Nanobody design against the lipid A 3-O-deacylase PagL

The target is lipid A 3-O-deacylase (PagL) from Paracoccaceae, possibly one domain of the protein: MVRTSVLAAILAASIGAAPTAAQEAPALTFALGANSSGSFEGFAGWRGAPVWHGFQPTVGASLSNRGEGWVGAGLAYTWRAAQQPGFLRVAVMPGLYRQGNGRNLGGAIEFRSSLEVGLRLRSGGEVALGVAHRSNAGIYNTNPGLNTAYLGYSMPLD

The starting nanobody, numbered sequentially rather than by an antibody scheme: EVQLVESGGGLVQAGESLRLSCAASGSISGANSLGWYRQPPGKQREGVAAIILNILTRYAESVKGRFAISKANAKNTVYLQMNSLRPEDTAVYYCKVTEILDAYWGQGTQVTVSS

Predicted complex (target, then binder):
């Protein structure tokens, strides 16, 4: 109940104008995360300025300490609080997974979905806390999935 | 706090070159980015060139091939070499140093390119 109310309040506060190129500069993105498989991972990527209805192209890759690797590309969308540094961002990224010495996810095709909340810094960079889920969407016989809680940082390229 | 001072601006004819300098009061070797921005008359400030994480350079499309950004860490100085100048390059040019939490701007130097 409290979690639902807090999420609704964040979403309501973030409902403003659609993202623009002036608000959403291209950025390098980084994250450190803990996987539900028990491993830890680094993520690095890029998020572009909005290109279509406010959606931002994004690409990224991750690698865990057990060799769980992933690379993908997709779209992100950002909602910003009015006159405050807070933001909410979602992304969906189709990609390819290699288990290494880690969790078998049922197949190589894995979609990464993420939700993060964060703050824009005076430097123009951002810090965020987020969760991500990898799923093959039932393409294979099994779909164990992989959850990641992460701390993110991005820096603008403009 | 890092203080930035731009120099090297002035009045030149189209086709000529200028070199801008930005002297920093502290070390620039650890900055997330080092960049040059410009504000043309009556327009918003726009990015011109940047060195990112000491390894990646980026340029605005309108200046690619004509402008080159560089730095000298030992002198705590960022440079902008501007070749083949055009009247549309007329602007106040600003230096910016970005760290993880904050960014710092210089006061600007005027560049005027006459035809």
């Amino acid at each position: 109940m409290v979690r639902t109310s807090v999420l609704a309040a964040i979403l309501a506060a973030s409902i403003g104008a659609a993202p623009t190129a002036a608000q959403e500069a291209p950025a390098l993105t980084f994250a450190l995360g803990a996987n539900s498989s028990g491993s830890f991972e680094g993520f690095a990527g890029w998020r572009g300025a909005p290109v279509w209805h406010g959606f931002q192209p994004t690409v990224g890759a991750s690698l865990s300490n057990r060799g769980e690797g992933w690379v993908g590309a997709g779209l992100a969308y950002t909602w910003r609080a009015a006159q405050q540094p807070g933001f909410l961002r979602v992304a969906v990224m189709p990609g390819l997974y290699r288990q290494g010495n880690g969790r078998n996810l049922g197949g190589a095709i894995e979609f990464r979905s993420s939700l993060e909340v964060g703050l824009r810094l005076r430097s123009g960079g951002e810090v965020a806390l987020g969760v991500a889920h990898r799923s093959n969407a039932g393409i294979y016989n099994t779909n164990p999935g992989l959850n990641t809680a992460y701390l993110g940082y991005s820096m603008p390229l403009d | 706090e890092v203080q930035l001072v731009e120099s090297g601006g002035g009045l030149v004819q189209a086709g000529e070159s200028l070199r801008l300098s930005c002297a920093a009061s502290g070390s620039i070797s650890g900055a997330n980015s080092l960049g040059w921005y410009r504000q043309p008359p009556g327009k918003q400030r726009e990015g011109v060139a940047a060195i990112i994480l000491n390894i990646l350079t980026r340029y605005a499309e309108s200046v690619k091939g004509r402008f080159a950004i560089s730095k000298a860490n030992a002198k705590n100085t960022v440079y902008l070499q501007m070749n083949s100048l055009r009247p549309e390059d007329t602007a106040v040019y600003y230096c910016k140093v970005t760290e993880i939490l904050d960014a710092y701007w210089g006061q600007g130097t005027q560049v005027t390119v006459s035809s």

All structures and binding changes described here are computed predictions, not measurements.

Round 1 makes the nanobody edit Asn32Arg in CDR1, where the asparagine hydrogen bonds to target Tyr153 and packs against target Met155. The edit is predicted to be deleterious and is dropped. The variant cannot be placed confidently on the target, so its contacts are unknown, but a long, charged side chain may be hard to fit beside these largely nonpolar strand residues.

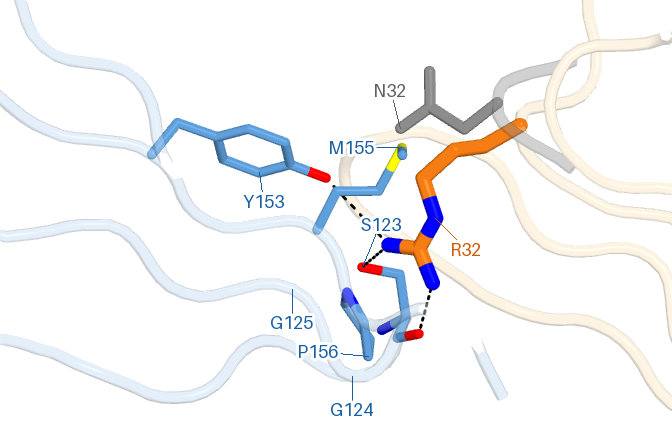
Asn32Arg near target Tyr153, Met155 and Pro156, with the old side chain in gray, the new one in orange and target residues in blue. Each close-up shows one of several predicted models, with close polar atoms joined by dashes; a bond that most other predictions lack is treated as absent in the text.

Round 2 tests Leu101Asn in CDR3. The leucine rests against target Leu121, and its backbone hydrogen bonds to the backbone of target Arg122 and Ser123. The edit is predicted to be neutral and is not kept. Asparagine loses the packing but retains the backbone pairing, which suggests that the main chain matters more here than the side chain.

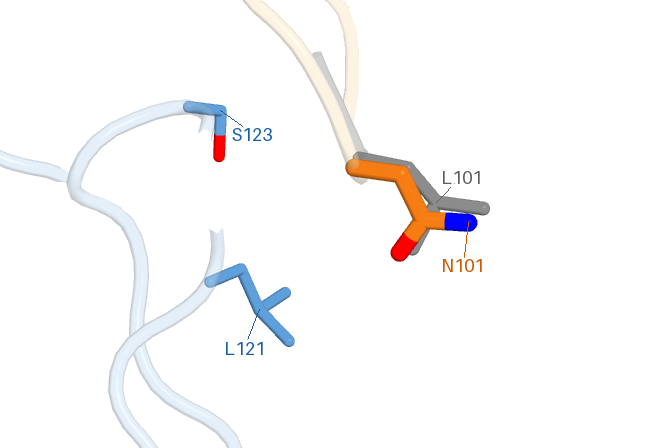
Leu101Asn with target Leu121 and Ser123.

Round 3 makes Leu53Phe in CDR2, replacing a leucine that packs against target Met155. The predicted effect is negative, and leucine stays. Phenylalanine still touches Met155 and also reaches target Leu28 and Phe30, so the contacts do not explain the loss. Touching more of the target does not necessarily improve a design.

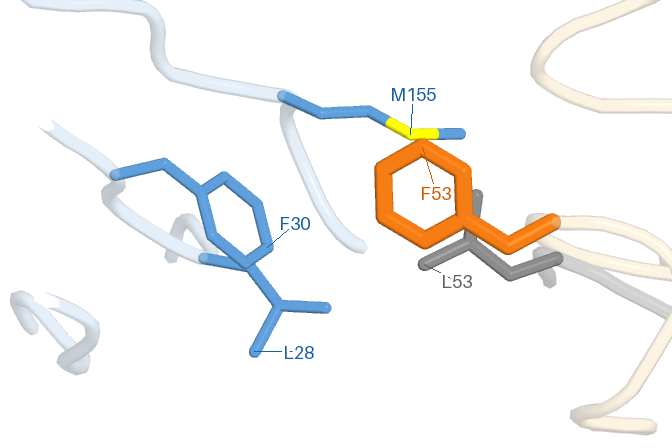
Leu53Phe with target Leu28, Phe30 and Met155.

Round 4 tries Leu101Gln, at the leucine that contacts target Leu121 and pairs with the target backbone at Arg122 and Ser123. Predicted binding is essentially unchanged, and the edit is set aside. Like asparagine, glutamine gives up the Leu121 contact while preserving the backbone hydrogen bonds, so that hydrophobic contact appears dispensable.

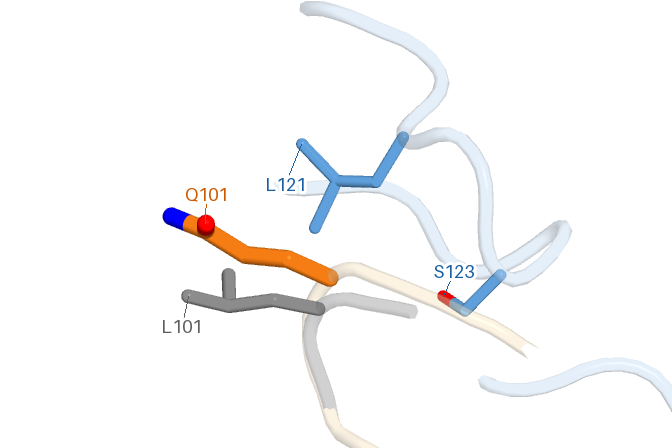
Leu101Gln beside target Leu121 and Ser123.

In round 5, Asp102Glu lengthens an acidic CDR3 side chain that lies against target Arg122. This is predicted to be neutral, so aspartate remains. Glutamate keeps the contact and adds a salt bridge to the arginine. A charge pair on a target loop may gain little because both partners are also well solvated by water.

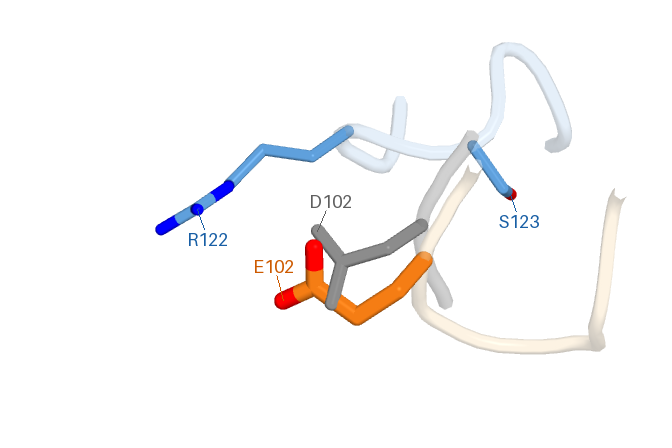
Asp102Glu with target Arg122 and Ser123.

Round 6 makes Glu99Pro in CDR3, where the glutamate only grazes target Ser123. The edit is predicted to weaken binding greatly and is discarded. No reliable binding arrangement emerges. Proline restricts the backbone and has no amide hydrogen, so it plausibly distorts the stretch of CDR3 that pairs with the target.

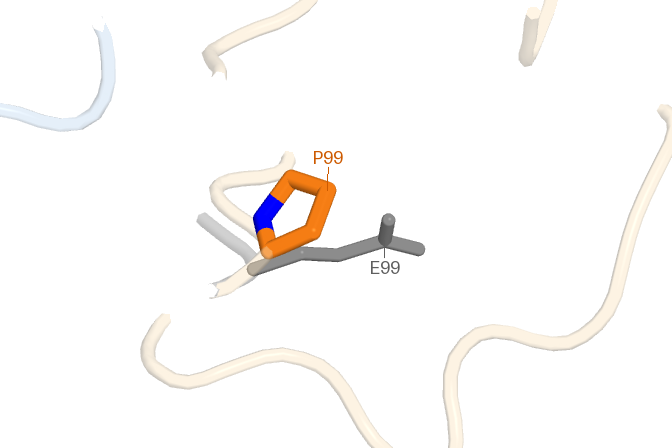
Glu99Pro, with no target residue close enough to be drawn.

Round 7 tests Leu56Lys, at a CDR2 position that has no consistent contact with the target. The predicted effect is negative, and the edit is rejected. Lysine makes no stable contact either, but packing is lost elsewhere: nanobody Ile52 against target Met155, nanobody Arg58 against target Leu157, and nanobody Leu101 against target Leu121. The effect seems indirect, perhaps a shift in CDR2 that changes how the whole nanobody sits.

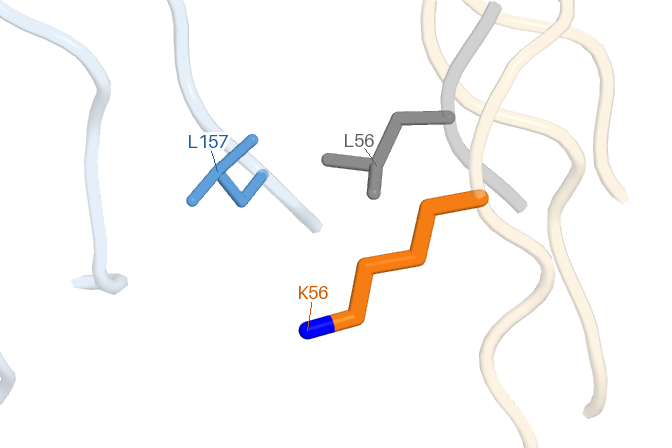
Leu56Lys with target Leu157.

Round 8 makes Arg58His in CDR2. The arginine packs against target Leu157 and hydrogen bonds to its backbone. The substitution is predicted to be deleterious and is not adopted. Histidine holds no lasting contact with the target, probably because it is too short to reach where arginine does.

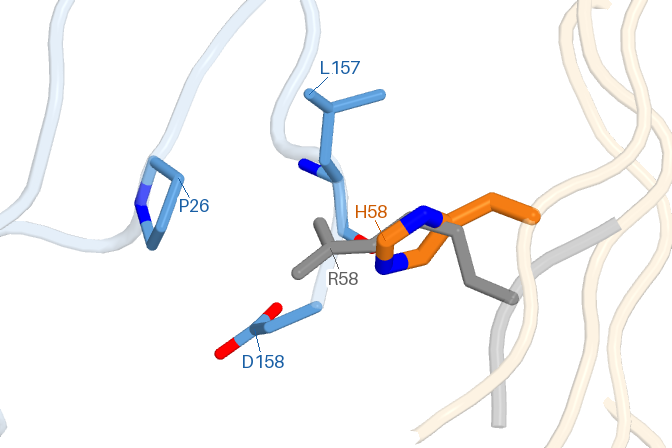
Arg58His near target Pro26, Leu157 and Asp158.

Round 9 combines Asn32Gln+Ile52Leu+Leu56Ala. Beforehand, Asn32 hydrogen bonds to target Tyr153 and touches target Met155, Ile52 packs against target Met155 and Leu157, and Leu56 has no regular partner. Together the edits are predicted to be neutral, and none is kept. Gln32 retains the old contacts and adds packing on Tyr153, Leu52 touches only Met155, and Ala56 stays clear of the target. Nanobody Arg58 also stops packing against Leu157. Gains and losses may cancel, but the individual effects cannot be separated.

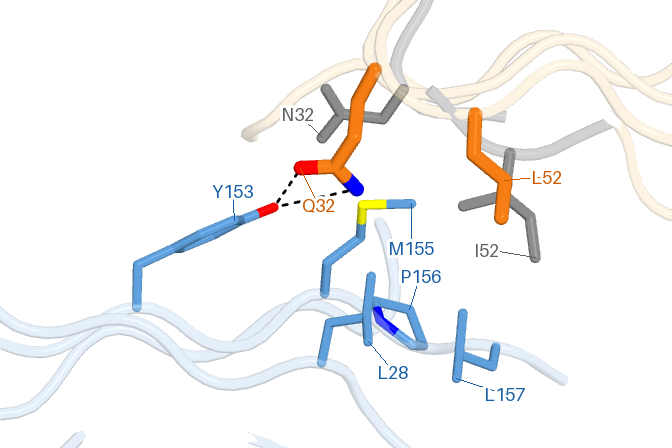
Asn32Gln+Ile52Leu with target Tyr153, Met155 and Leu157.

Round 10 puts an aromatic ring, through Leu101Tyr, in place of the leucine that touches target Leu121 and pairs with the backbone of target Arg122 and Ser123. The prediction shows no real change, so leucine is retained. Tyrosine preserves both the packing and the pairing. With aliphatic, amide and aromatic side chains faring alike, this position seems to contribute mainly through its backbone.

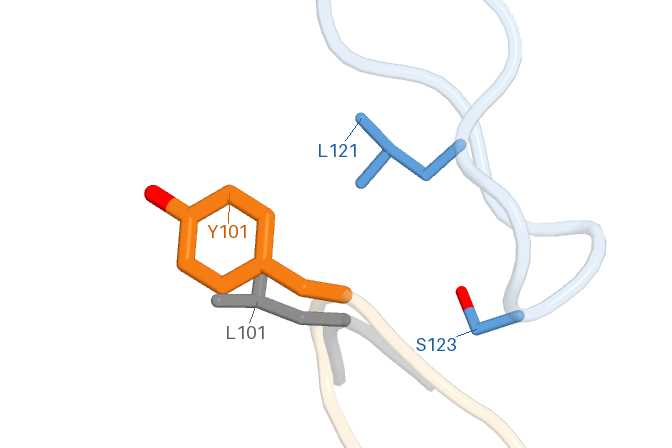
Leu101Tyr with target Leu121 and Ser123.

Round 11 makes Thr98Gly, removing a CDR3 side chain that packs against target Ser123. This is predicted to weaken binding and is dropped. The placement of the nanobody becomes uncertain. Glycine offers no side chain to pack and makes the backbone more flexible, either of which could unsettle CDR3.

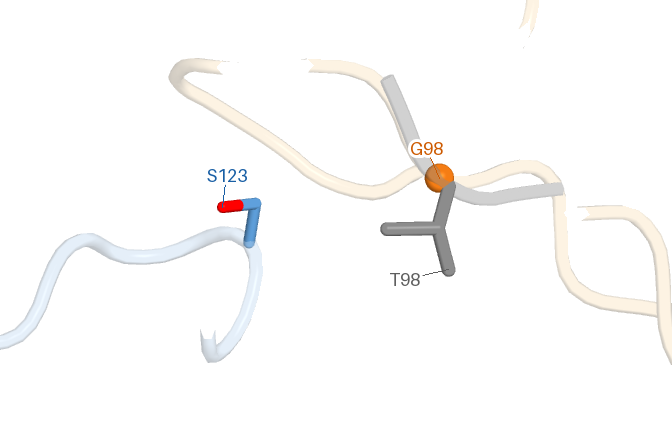
Thr98Gly with target Ser123.

Round 12 tries Thr98Arg, replacing the same threonine that rests on target Ser123. The edit is predicted to be beneficial, and the variant becomes the best design so far. Arginine hydrogen bonds to the backbone of Ser123, packs against target Pro156 and forms a salt bridge with target Asp158, although nanobody Arg58 loses its packing on target Leu157. Its length and charge probably let it tie the Ser123 loop and the target's acidic C-terminal end to a single nanobody residue.

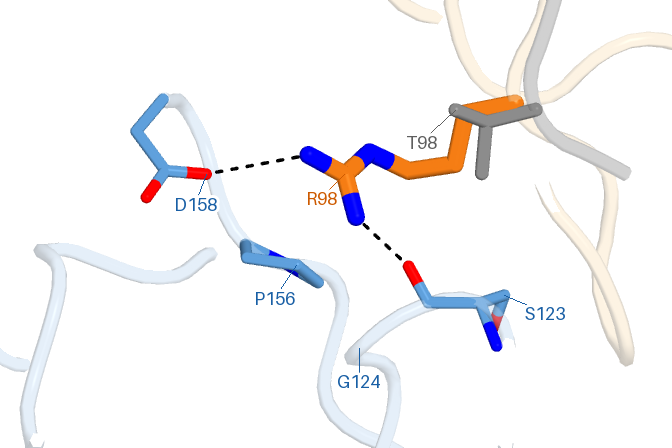
Thr98Arg with target Ser123, Pro156 and Asp158.

Round 13 adds Ser33Gln to the design carrying Arg98. This CDR1 serine makes no dependable contact with the target. The predicted effect is positive, and the edit joins the best design so far. Glutamine packs against target Met155 and hydrogen bonds to the backbone of target Pro156. The longer side chain appears to span a gap that serine cannot, bringing its amide to an available backbone group.

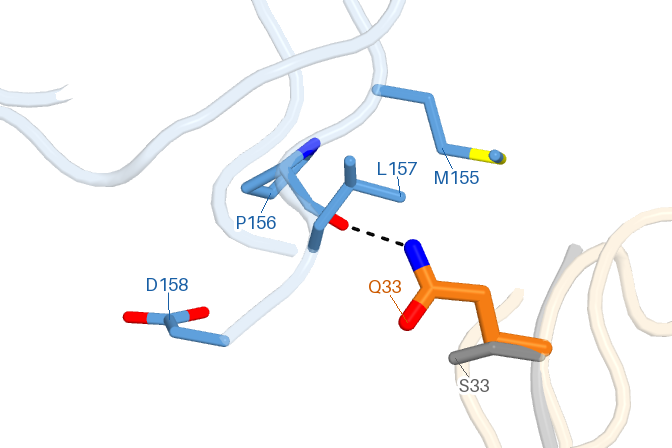
Ser33Gln with target Met155, Pro156, Leu157 and Asp158.

Round 14 tests Asn32Leu, at the asparagine that hydrogen bonds to target Tyr153 and packs on target Met155. It is predicted to be neutral and is not carried into the next round. Leucine packs against both residues without the side-chain hydrogen bond, while the backbone of nanobody Ile100 gains a hydrogen bond to Tyr153. The new interactions seem to make up for the lost one.

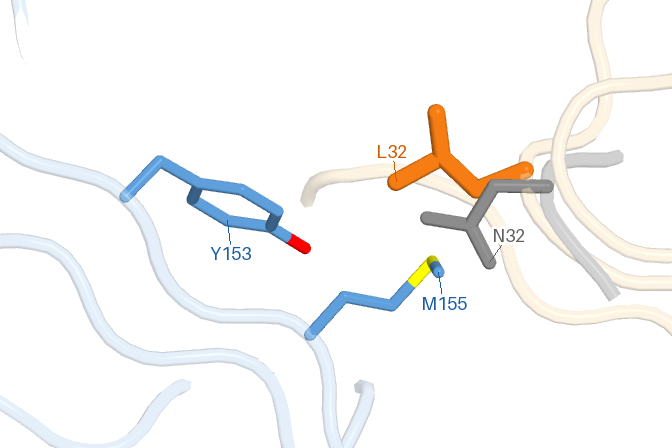
Asn32Leu with target Tyr153 and Met155.

Round 15 makes Glu99Thr. In the best design so far, this glutamate forms a backbone hydrogen bond with target Ser123. Predicted binding stays about level, and glutamate is kept. Threonine only brushes Ser123, so neither that bond nor the negative charge looks essential. Set beside the proline result, this suggests that backbone shape is what matters at this position.

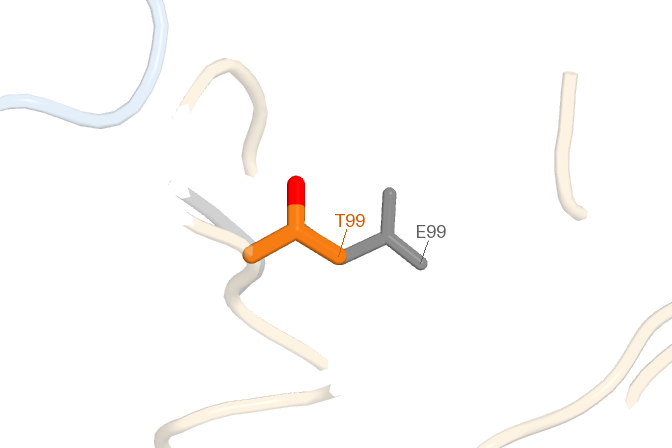
Glu99Thr, with no target residue near enough to be shown.

Round 16 tries Ile55Val, shortening a CDR2 side chain that has no persistent contact with the target. The edit is predicted to be neutral and is left out. Valine does not engage the target either, and losing a methyl group there probably disturbs little.

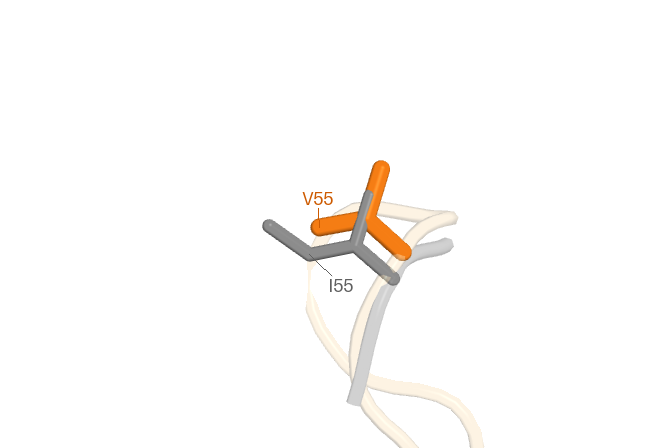
Ile55Val, with no target residue within drawing distance.

Round 17 makes Lys96Arg at the base of CDR3, where the lysine hydrogen bonds to the backbone of target Asp158. The predicted effect is negligible, and lysine stays. Arginine makes only marginal contact with Asp158. The lost bond may matter little because nanobody Tyr37 and Arg98 can also hold that residue.

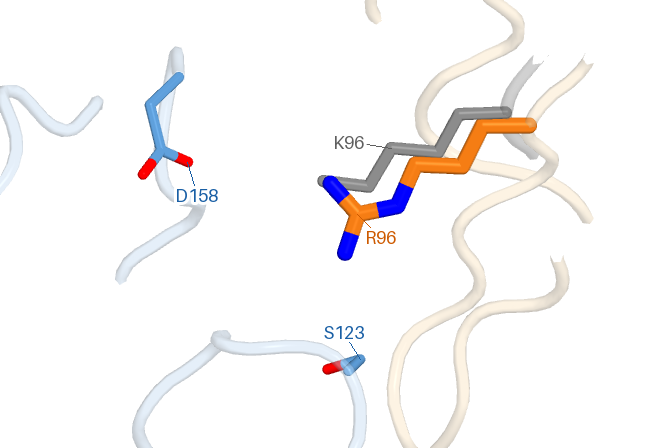
Lys96Arg with target Ser123 and Asp158.

Round 18 combines Asn32Leu+Ile100Phe+Ala103Leu. Asn32 hydrogen bonds to target Tyr153 and packs on target Met155, Ile100 makes a backbone hydrogen bond to target Ser123, and Ala103 lightly touches target Arg122 and Ser123. The combination is predicted to strengthen binding, and all three edits are kept. Leu32 packs against Tyr153 and Met155, and Leu103 against Ser123. Phe100 retains the backbone bond and lays its ring against target Leu121, Val127 and Tyr153, a nonpolar patch on the strands that suits an aromatic group. Since Asn32Leu alone is predicted to be neutral, the gain probably involves one or both CDR3 edits, but neither is tested by itself.

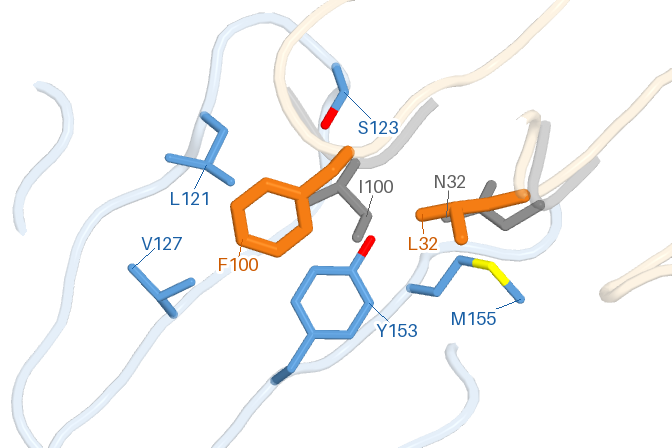
Ile100Phe+Asn32Leu with target Leu121, Ser123, Val127, Tyr153 and Met155.

The best design overall carries Asn32Leu+Ser33Gln+Thr98Arg+Ile100Phe+Ala103Leu. It is predicted to bind far more strongly than the starting nanobody, although confidence in the modelled interface is only moderate.

Its sequence is: EVQLVESGGGLVQAGESLRLSCAASGSISGALQLGWYRQPPGKQREGVAAIILNILTRYAESVKGRFAISKANAKNTVYLQMNSLRPEDTAVYYCKVREFLDLYWGQGTQVTVSS

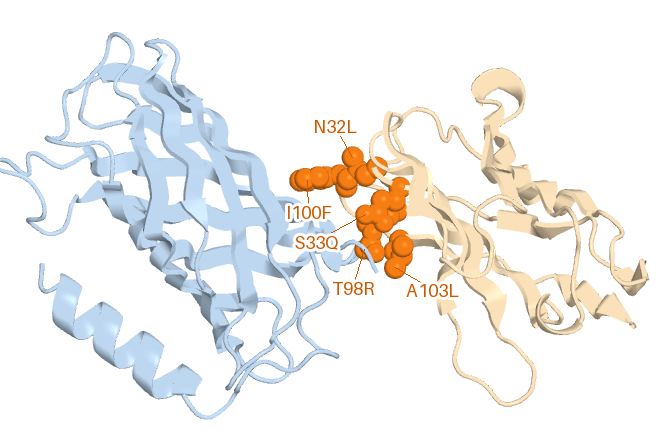
The final complex, with the target in pale blue, the nanobody in pale orange and the side chains that differ from the start as orange spheres.

For this target, the predictions favor a CDR3 whose backbone, at nanobody positions 99 to 101, hydrogen bonds to the target's Arg122 and Ser123 loop. The side chain at 101 can vary, and either acidic residue serves at 102, opposite Arg122. They favor a long, positive side chain at 98 to link target Ser123, Pro156 and Asp158, and a glutamine at 33 to reach the Pro156 backbone. Nanobody Tyr37 and Lys96 also hold the Asp158 backbone, though the lysine is replaceable.

On the target's strands, the favored design covers Leu121, Val127, Tyr153 and Met155 with nonpolar side chains: leucines at nanobody positions 32 and 53 and phenylalanine at 100. The support for Phe100, and for Leu103 against target Ser123, comes only from a combined edit, and asparagine does about as well as leucine at 32 when the two are compared directly.

The predictions disfavor proline at 99 most strongly, and also glycine at 98, arginine at 32, phenylalanine at 53, lysine at 56 and histidine at 58. The last two positions make no direct contact in the final model, and their edits are tested only on the starting nanobody.